Nanobody variants against a HEPN domain protein

The starting design was a 125-residue nanobody that lay against a largely helical surface of its target, a HEPN domain-containing protein from Burkholderiales. All structures and binding outcomes described here were computed, and none was measured.

Target sequence: MQRPAEYENLIQRRALEQVSPTPGAVDGFLRNAEAFLVLAKALLAGAPVKTHPMQIFTNAYEGYHQVVQAVLEHYEVRTKEAGRAMAIGRVSADLQLSSPEMSAVLRAHERRNDTSYRSPLPPLSKAEASTMVAILEKYLPVARALTGSGECMPDVGDQ

Starting design: QVQLVESGGGLVQAGGSLRLSCAASGFTFSTALMAWFRRAPGKEREFVAAISASGGFTYYADSVKGRFTISRDHAKNTVSLQMNSLRPEDTAVYYCAALPPGSGGGSFGGFTSYWGQGTRVTVSA

The two are predicted to dock like this:
Amino acid sequence: MQRPAEYENLIQRRALEQVSPTPGAVDGFLRNAEAFLVLAKALLAGAPVKTHPMQIFTNAYEGYHQVVQAVLEHYEVRTKEAGRAMAIGRVSADLQLSSPEMSAVLRAHERRNDTSYRSPLPPLSKAEASTMVAILEKYLPVARALTGSGECMPDVGDQ
Amino acid sequence: QVQLVESGGGLVQAGGSLRLSCAASGFTFSTALMAWFRRAPGKEREFVAAISASGGFTYYADSVKGRFTISRDHAKNTVSLQMNSLRPEDTAVYYCAALPPGSGGGSFGGFTSYWGQGTRVTVSA
Repeated sequence: MQRPAEYENLIQRRALEQVSPTPGAVDGFLRNAEAFLVLAKALLAGAPVKTHPMQIFTNAYEGYHQVVQAVLEHYEVRTKEAGRAMAIGRVSADLQLSSPEMSAVLRAHERRNDTSYRSPLPPLSKAEASTMVAILEKYLPVARALTGSGECMPDVGDQ
Repeated sequence: QVQLVESGGGLVQAGGSLRLSCAASGFTFSTALMAWFRRAPGKEREFVAAISASGGFTYYADSVKGRFTISRDHAKNTVSLQMNSLRPEDTAVYYCAALPPGSGGGSFGGFTSYWGQGTRVTVSA
């Protein structure tokens, strides 16, 4: 297993802990992420007058967090209670999110905390929700490729 | 340009079956999530079933799980809903929806959903 050196720093800072790999866990996390994506997109498309953007956003965010957990599992680490934001940032760098996309996922983590636990204001917008859906949709396949999940990727010489 | 044409609706007795079909054109079918929604008389439109672009994941509303099956055929650009063990509460207009990928270039968001005109399903007691 080859992981970026930054993971050792996060273990030393107690944001992550080394774990033994669980067979099938990477695939399980990525399957969960796809399920969240399917639901979030359906809610976005069928948003009746009463569907609050928070419902869409929550599913997209949780789906992205499943992607984060898949990559962490691939690298044989797990978040500790205080490490989620650092893990999101580290994994998003490994998935090669752009600077604006990185800012969006970190802001989404803060928004999830604010709207769920601290303040309902400002209300989540449909734009915020759709941004998170777009990032999940774009980077789920990148995570599958990084982890080799779903199928063993053949070499480029395979036709 | 985008067109979604539903078919297969009709009148059926409780316990019966129907298969709805949706022919899709005007977009890249293989990249789109496809879904079925329904609207019962006097009610708001509700989610029924969805299938991922690859066809590898399906998701169902609790009220139809185990009775309905969504599927897609990439060669024919169709999505189908097999409805078994129908109940009077399944009476509704059923809508096919297409959910292509969002526009992700240098900006986020931009999801567009496309809808068919619906096919009526009536389940008599």

Residues are numbered sequentially along each chain, not by an antibody scheme. In the binder's CDR1 and CDR2, Leu33, Ser52, Phe57 and Tyr59 lined the target helix from Arg31 to Lys41, while framework Phe47 and Phe37 covered target Ala42 and Gly46. CDR3 made backbone hydrogen bonds to target Lys41 and Glu137, and its Phe111 bridged that helix and a second helical stretch around target Ala134. Each design was compared with the best so far, called the parent sequence.

Design 1. Leu99Asn, in CDR3, was predicted to diminish binding sharply. The leucine had rested against target Lys41 and Ala45, with its backbone hydrogen-bonded to Lys41. With asparagine, no reliable binding arrangement emerged. The two side chains are similar in size, so the loss of a nonpolar surface was the likely cause.

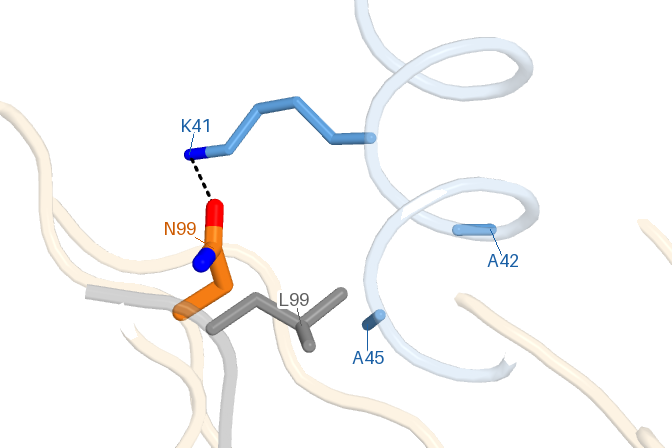
Leu99Asn beside target Lys41, Ala42 and Ala45, with the old side chain gray, the new one orange and target residues blue. Dashes in these pictures mark polar contacts in a single prediction; only those that persist from model to model count as bonds in the text.

Design 2. Together, Leu33Ile in CDR1 and Tyr59His in CDR2 were predicted to boost binding. Isoleucine kept the contacts with target Val38 and Lys41, histidine kept the one with target Leu39, and binder Ser107 gained a hydrogen bond to target Glu101. Neither mutation could be credited alone, and both entered the parent sequence.

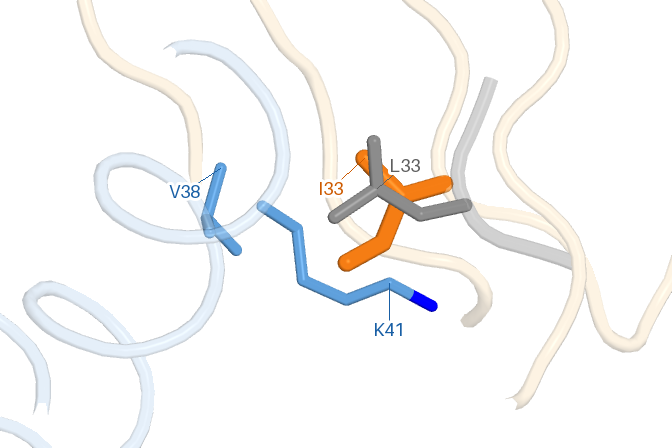
Leu33Ile beside target Val38 and Lys41.

Design 3. Phe57Glu, in CDR2, greatly diminished predicted binding. The ring had covered target Arg31, Glu34 and Ala35, whereas the variant could not be placed with confidence. Glutamate probably suffered from replacing a hydrophobic face with a negative charge near target Glu34.

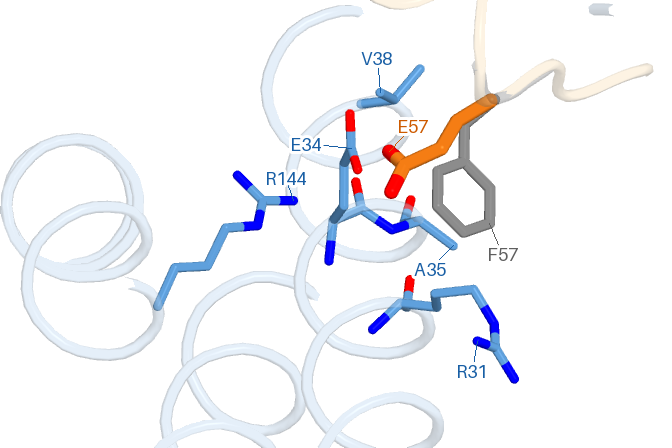
Phe57Glu overlaid on the parent's pose, with target Arg31, Glu34, Ala35 and Val38.

Design 4. Phe57Asn was predicted to diminish binding severely. No dependable pose remained once the ring over target Arg31, Glu34 and Ala35 was gone. Because asparagine is neutral, charge repulsion could not explain both results at this position, and a need for nonpolar contact fitted better.

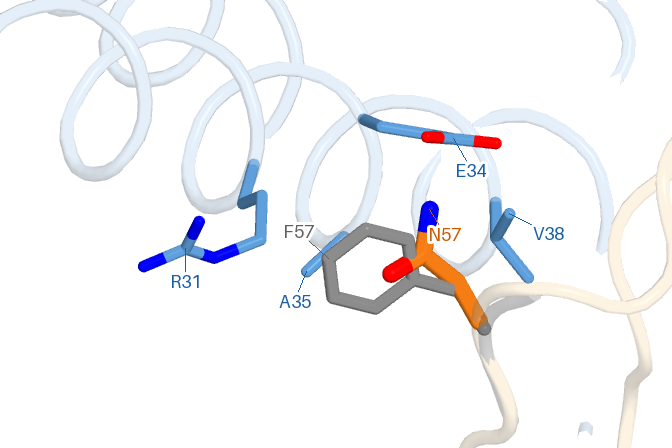
Phe57Asn overlaid on the parent's pose, with target Arg31, Glu34, Ala35 and Val38.

Design 5. Ser107His, in CDR3, left predicted binding about the same and was not kept. Serine had hydrogen-bonded to target Ser98 and Glu101, while histidine only leaned on Glu101. Those bonds apparently added little, as is common where water can compete for polar groups.

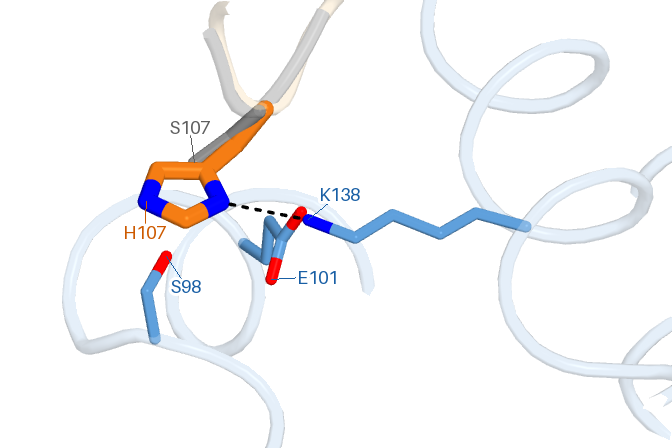
Ser107His near target Ser98, Glu101 and Lys138.

Design 6. With Thr112Arg, in CDR3, modelled binding was essentially unchanged, and the parent sequence stood. Neither side chain held a stable contact with the target. Elsewhere, binder Ser107 lost its hydrogen bond to target Glu101 and binder Phe108 left target Ala104, at no evident cost.

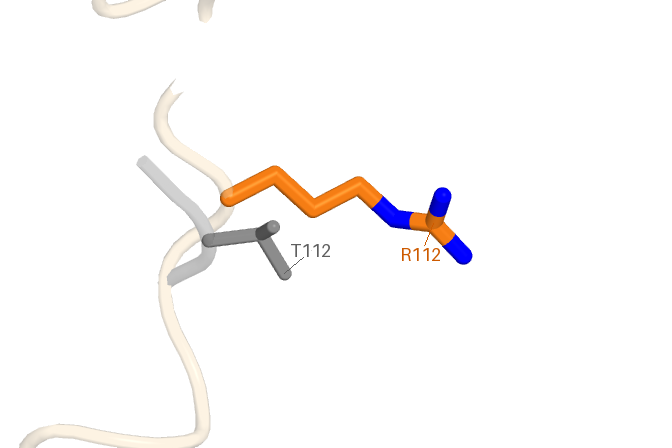
Thr112Arg, with no target residue near enough to draw.

Design 7. Ser107Gly made no appreciable difference to predicted binding and was set aside. Removing the side chain ended this position's steady contacts, including the hydrogen bonds to target Ser98 and Glu101, which strengthened the inference that they were dispensable.

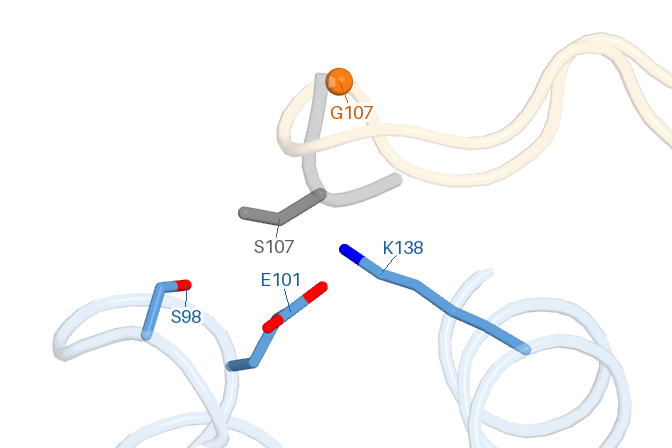
Ser107Gly near target Ser98, Glu101 and Lys138.

Design 8. Ile33Tyr, in CDR1, was predicted to boost binding and joined the parent sequence. Tyrosine retained the contacts with target Val38 and Lys41, reached Leu37 and hydrogen-bonded to Glu34. A broad ring tipped with a hydroxyl plausibly suited this nonpolar patch with its acidic edge. The gain came even though binder Ser107 and Phe108 lost touch with target Glu101 and Pro100, respectively.

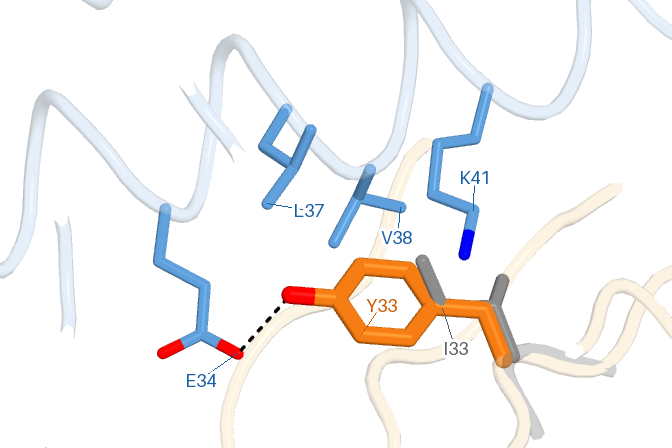
Ile33Tyr beside target Glu34, Leu37, Val38 and Lys41.

Design 9. Tyr33Arg diminished computed binding steeply, leaving no convincing pose. Arginine could in principle have paired with target Glu34, but it probably replaced the ring poorly over target Leu37 and Val38, and would have brought a positive charge near target Lys41.

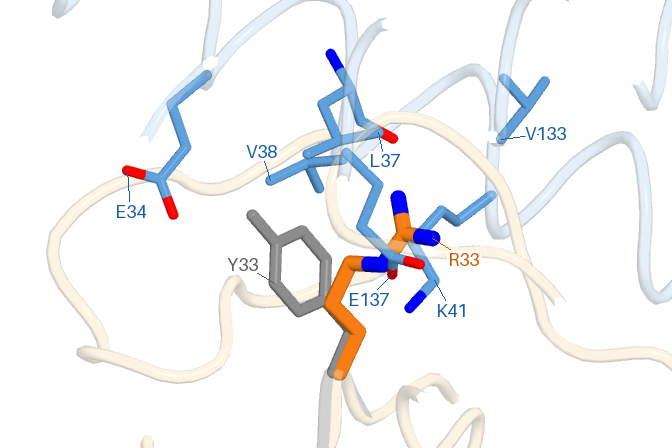
Tyr33Arg overlaid on the parent's pose, with target Glu34, Leu37, Val38 and Lys41.

Design 10. Phe57Val boosted predicted binding and was carried forward. Valine stayed against target Glu34 and Ala35 but gave up Arg31. The nanobody shifted, and binder Phe108 gained contact with target Thr131. Taken with the glutamate and asparagine variants, this suggested that the position needed nonpolar character, and that a compact side chain let the binder settle better than a ring did.

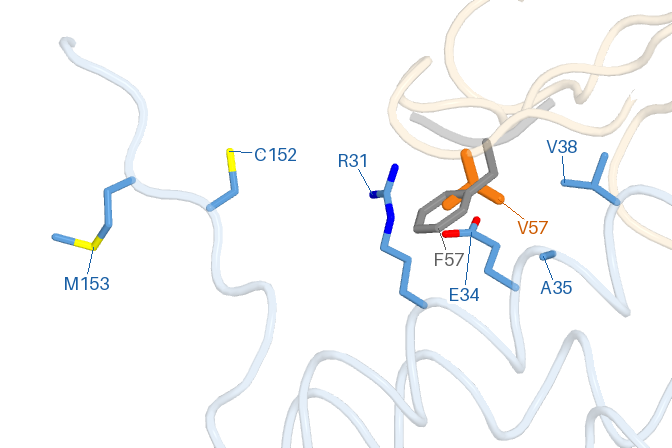
Phe57Val beside target Arg31, Glu34, Ala35 and Val38.

Design 11. Ser113Gly, in CDR3, was predicted to diminish binding greatly. Serine's contact with target Ala45 vanished and the pose moved, separating binder Phe111 from target Lys41 and Val133, and binder Phe108 from target Thr131. The small contact may have steadied the loop, or glycine may have made it too flexible.

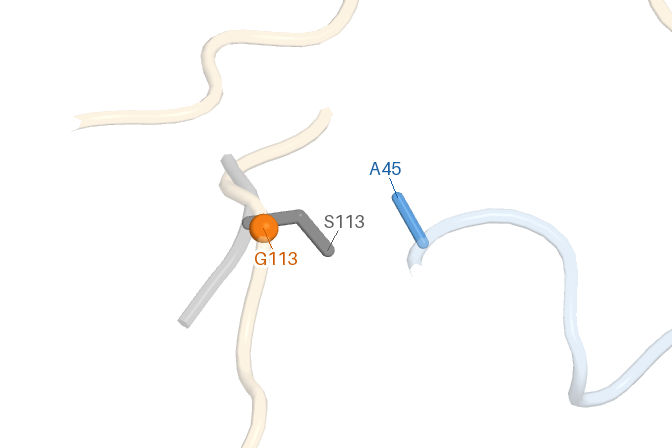
Ser113Gly beside target Ala45.

Design 12. Pro100Ser, in the binder's CDR3, strongly diminished modelled binding, and the complex could no longer be reliably placed. Proline had bonded to target Lys41 through its backbone, which serine could also do, so contacts alone did not explain the loss. Its rigid ring may have held the loop in shape.

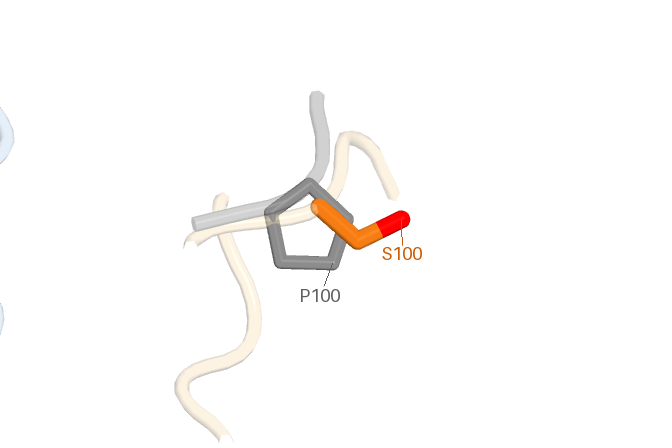
Pro100Ser overlaid on the parent's pose, with no target residue near enough to draw.

Design 13. His59Tyr, which restored the starting CDR2 residue, left predicted binding much as it was, and histidine stayed. Either ring lay against target Leu39. This hinted that Leu33Ile had mattered more in design 2, although the surrounding sequence had since changed.

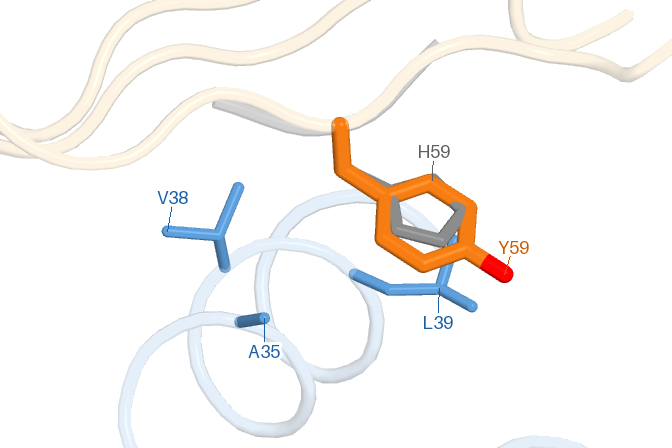
His59Tyr beside target Ala35, Val38 and Leu39.

Design 14. For Gly56Leu, in CDR2, the predicted effect on binding was negligible, and glycine was retained. Its backbone had hydrogen-bonded to target Arg31, whereas leucine merely grazed target Glu151. The position seemed to have room for bulk but little to gain from it.

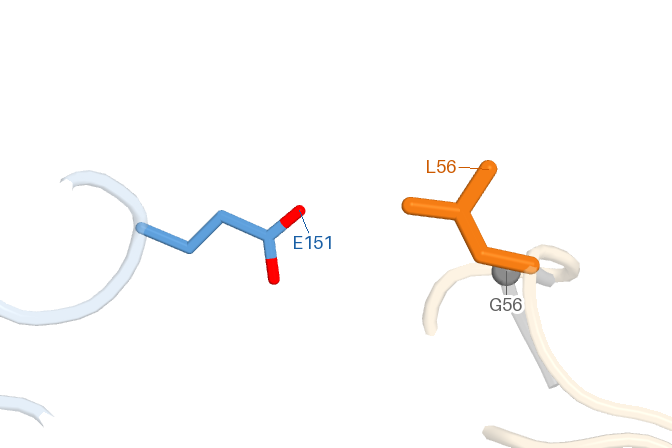
Gly56Leu near target Glu151.

Design 15. Phe108Asp, in CDR3, was roughly neutral for predicted binding and was not adopted. Phenylalanine had contacted target Ala127 and Thr131 and made a backbone hydrogen bond to Ser130, while aspartate only brushed Ser130 and Thr131. A new backbone hydrogen bond from binder Ser107 to target Thr131 may have compensated.

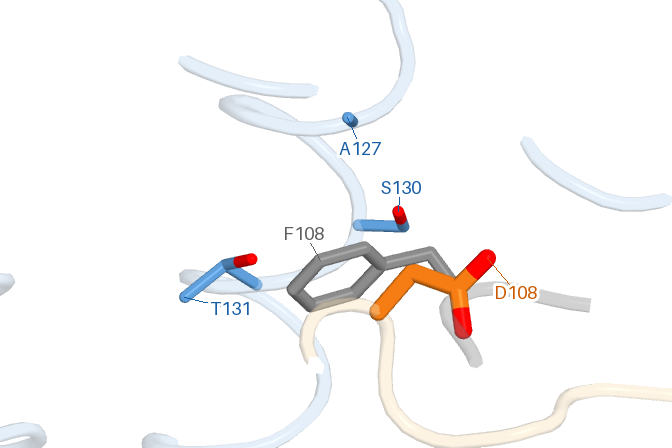
Phe108Asp beside target Ala127, Ser130 and Thr131.

Design 16. Ile51Phe, in CDR2, was predicted to diminish binding drastically. Isoleucine had scarcely reached target Val38, and phenylalanine made no lasting contact. Yet the pose shifted: binder Tyr33 lost its packing against target Glu34, and target Lys41 lost both its hydrogen bond to binder Leu99 and its contact with binder Phe111. The larger ring probably disturbed the nanobody's own packing.

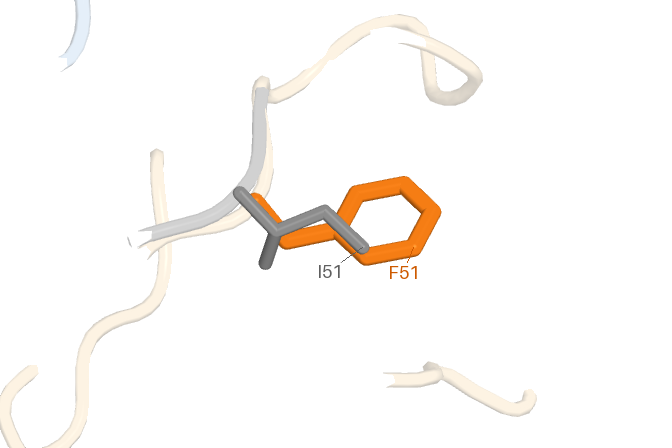
Ile51Phe, with no target residue near enough to draw.

Design 17. Leu99Trp, in CDR3, diminished predicted binding by a wide margin. Leucine had fitted against target Lys41 and Ala42, with its backbone bonded to Lys41, but tryptophan yielded no trustworthy pose. If asparagine had been too polar here, tryptophan was probably too large.

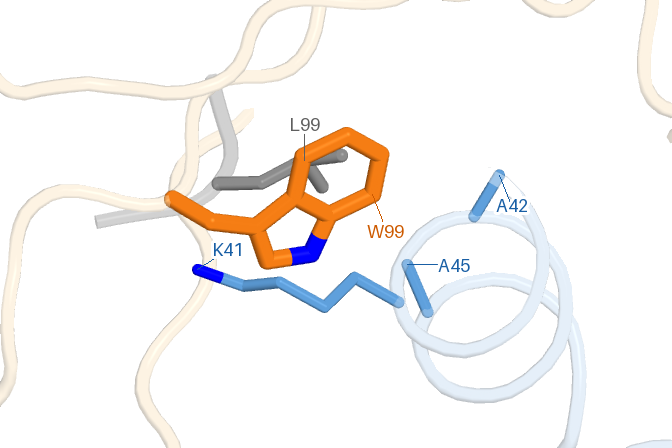
Leu99Trp beside target Lys41, Ala42 and Ala45.

Design 10 ranked highest in the series. It differed from the start by Leu33Tyr, Phe57Val and Tyr59His, had a confidently modelled interface, and was predicted to bind far better.

Final design: QVQLVESGGGLVQAGGSLRLSCAASGFTFSTAYMAWFRRAPGKEREFVAAISASGGVTHYADSVKGRFTISRDHAKNTVSLQMNSLRPEDTAVYYCAALPPGSGGGSFGGFTSYWGQGTRVTVSA

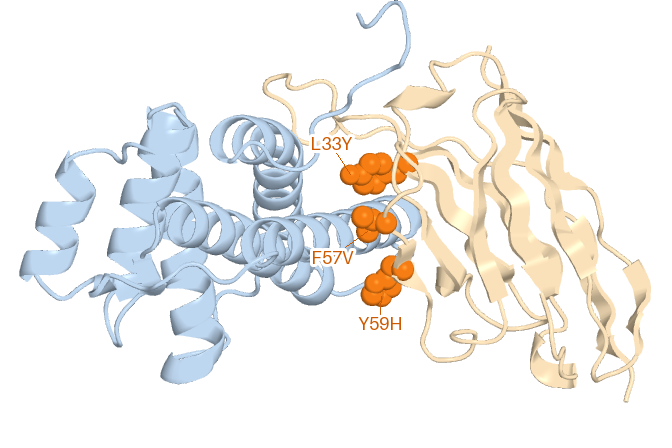
The final complex, with the target pale blue, the binder pale orange and the side chains that differ from the start as orange spheres.

Against this target, the predictions favored a binder that covered the helix from Arg31 to Gly46 with well-sized, mostly nonpolar side chains. On the binder, that meant tyrosine at 33 to combine packing with a hydrogen bond to target Glu34, compact valine at 57, leucine at 99, and either histidine or tyrosine at 59. Framework Phe37, Phe47 and Trp115, the Phe111 bridge and the Gly102 backbone also formed part of the modelled interface, though none was varied.

The predictions also favored keeping binder Ile51, Pro100 and Ser113, which probably supported the loops despite having few target contacts. Binder positions 56, 107, 108 and 112 tolerated the mutations tried without benefit. The changes to avoid were arginine at 33, polar or acidic residues at 57, polar or oversized ones at 99, extra bulk at 51, and more flexible residues at 100 and 113.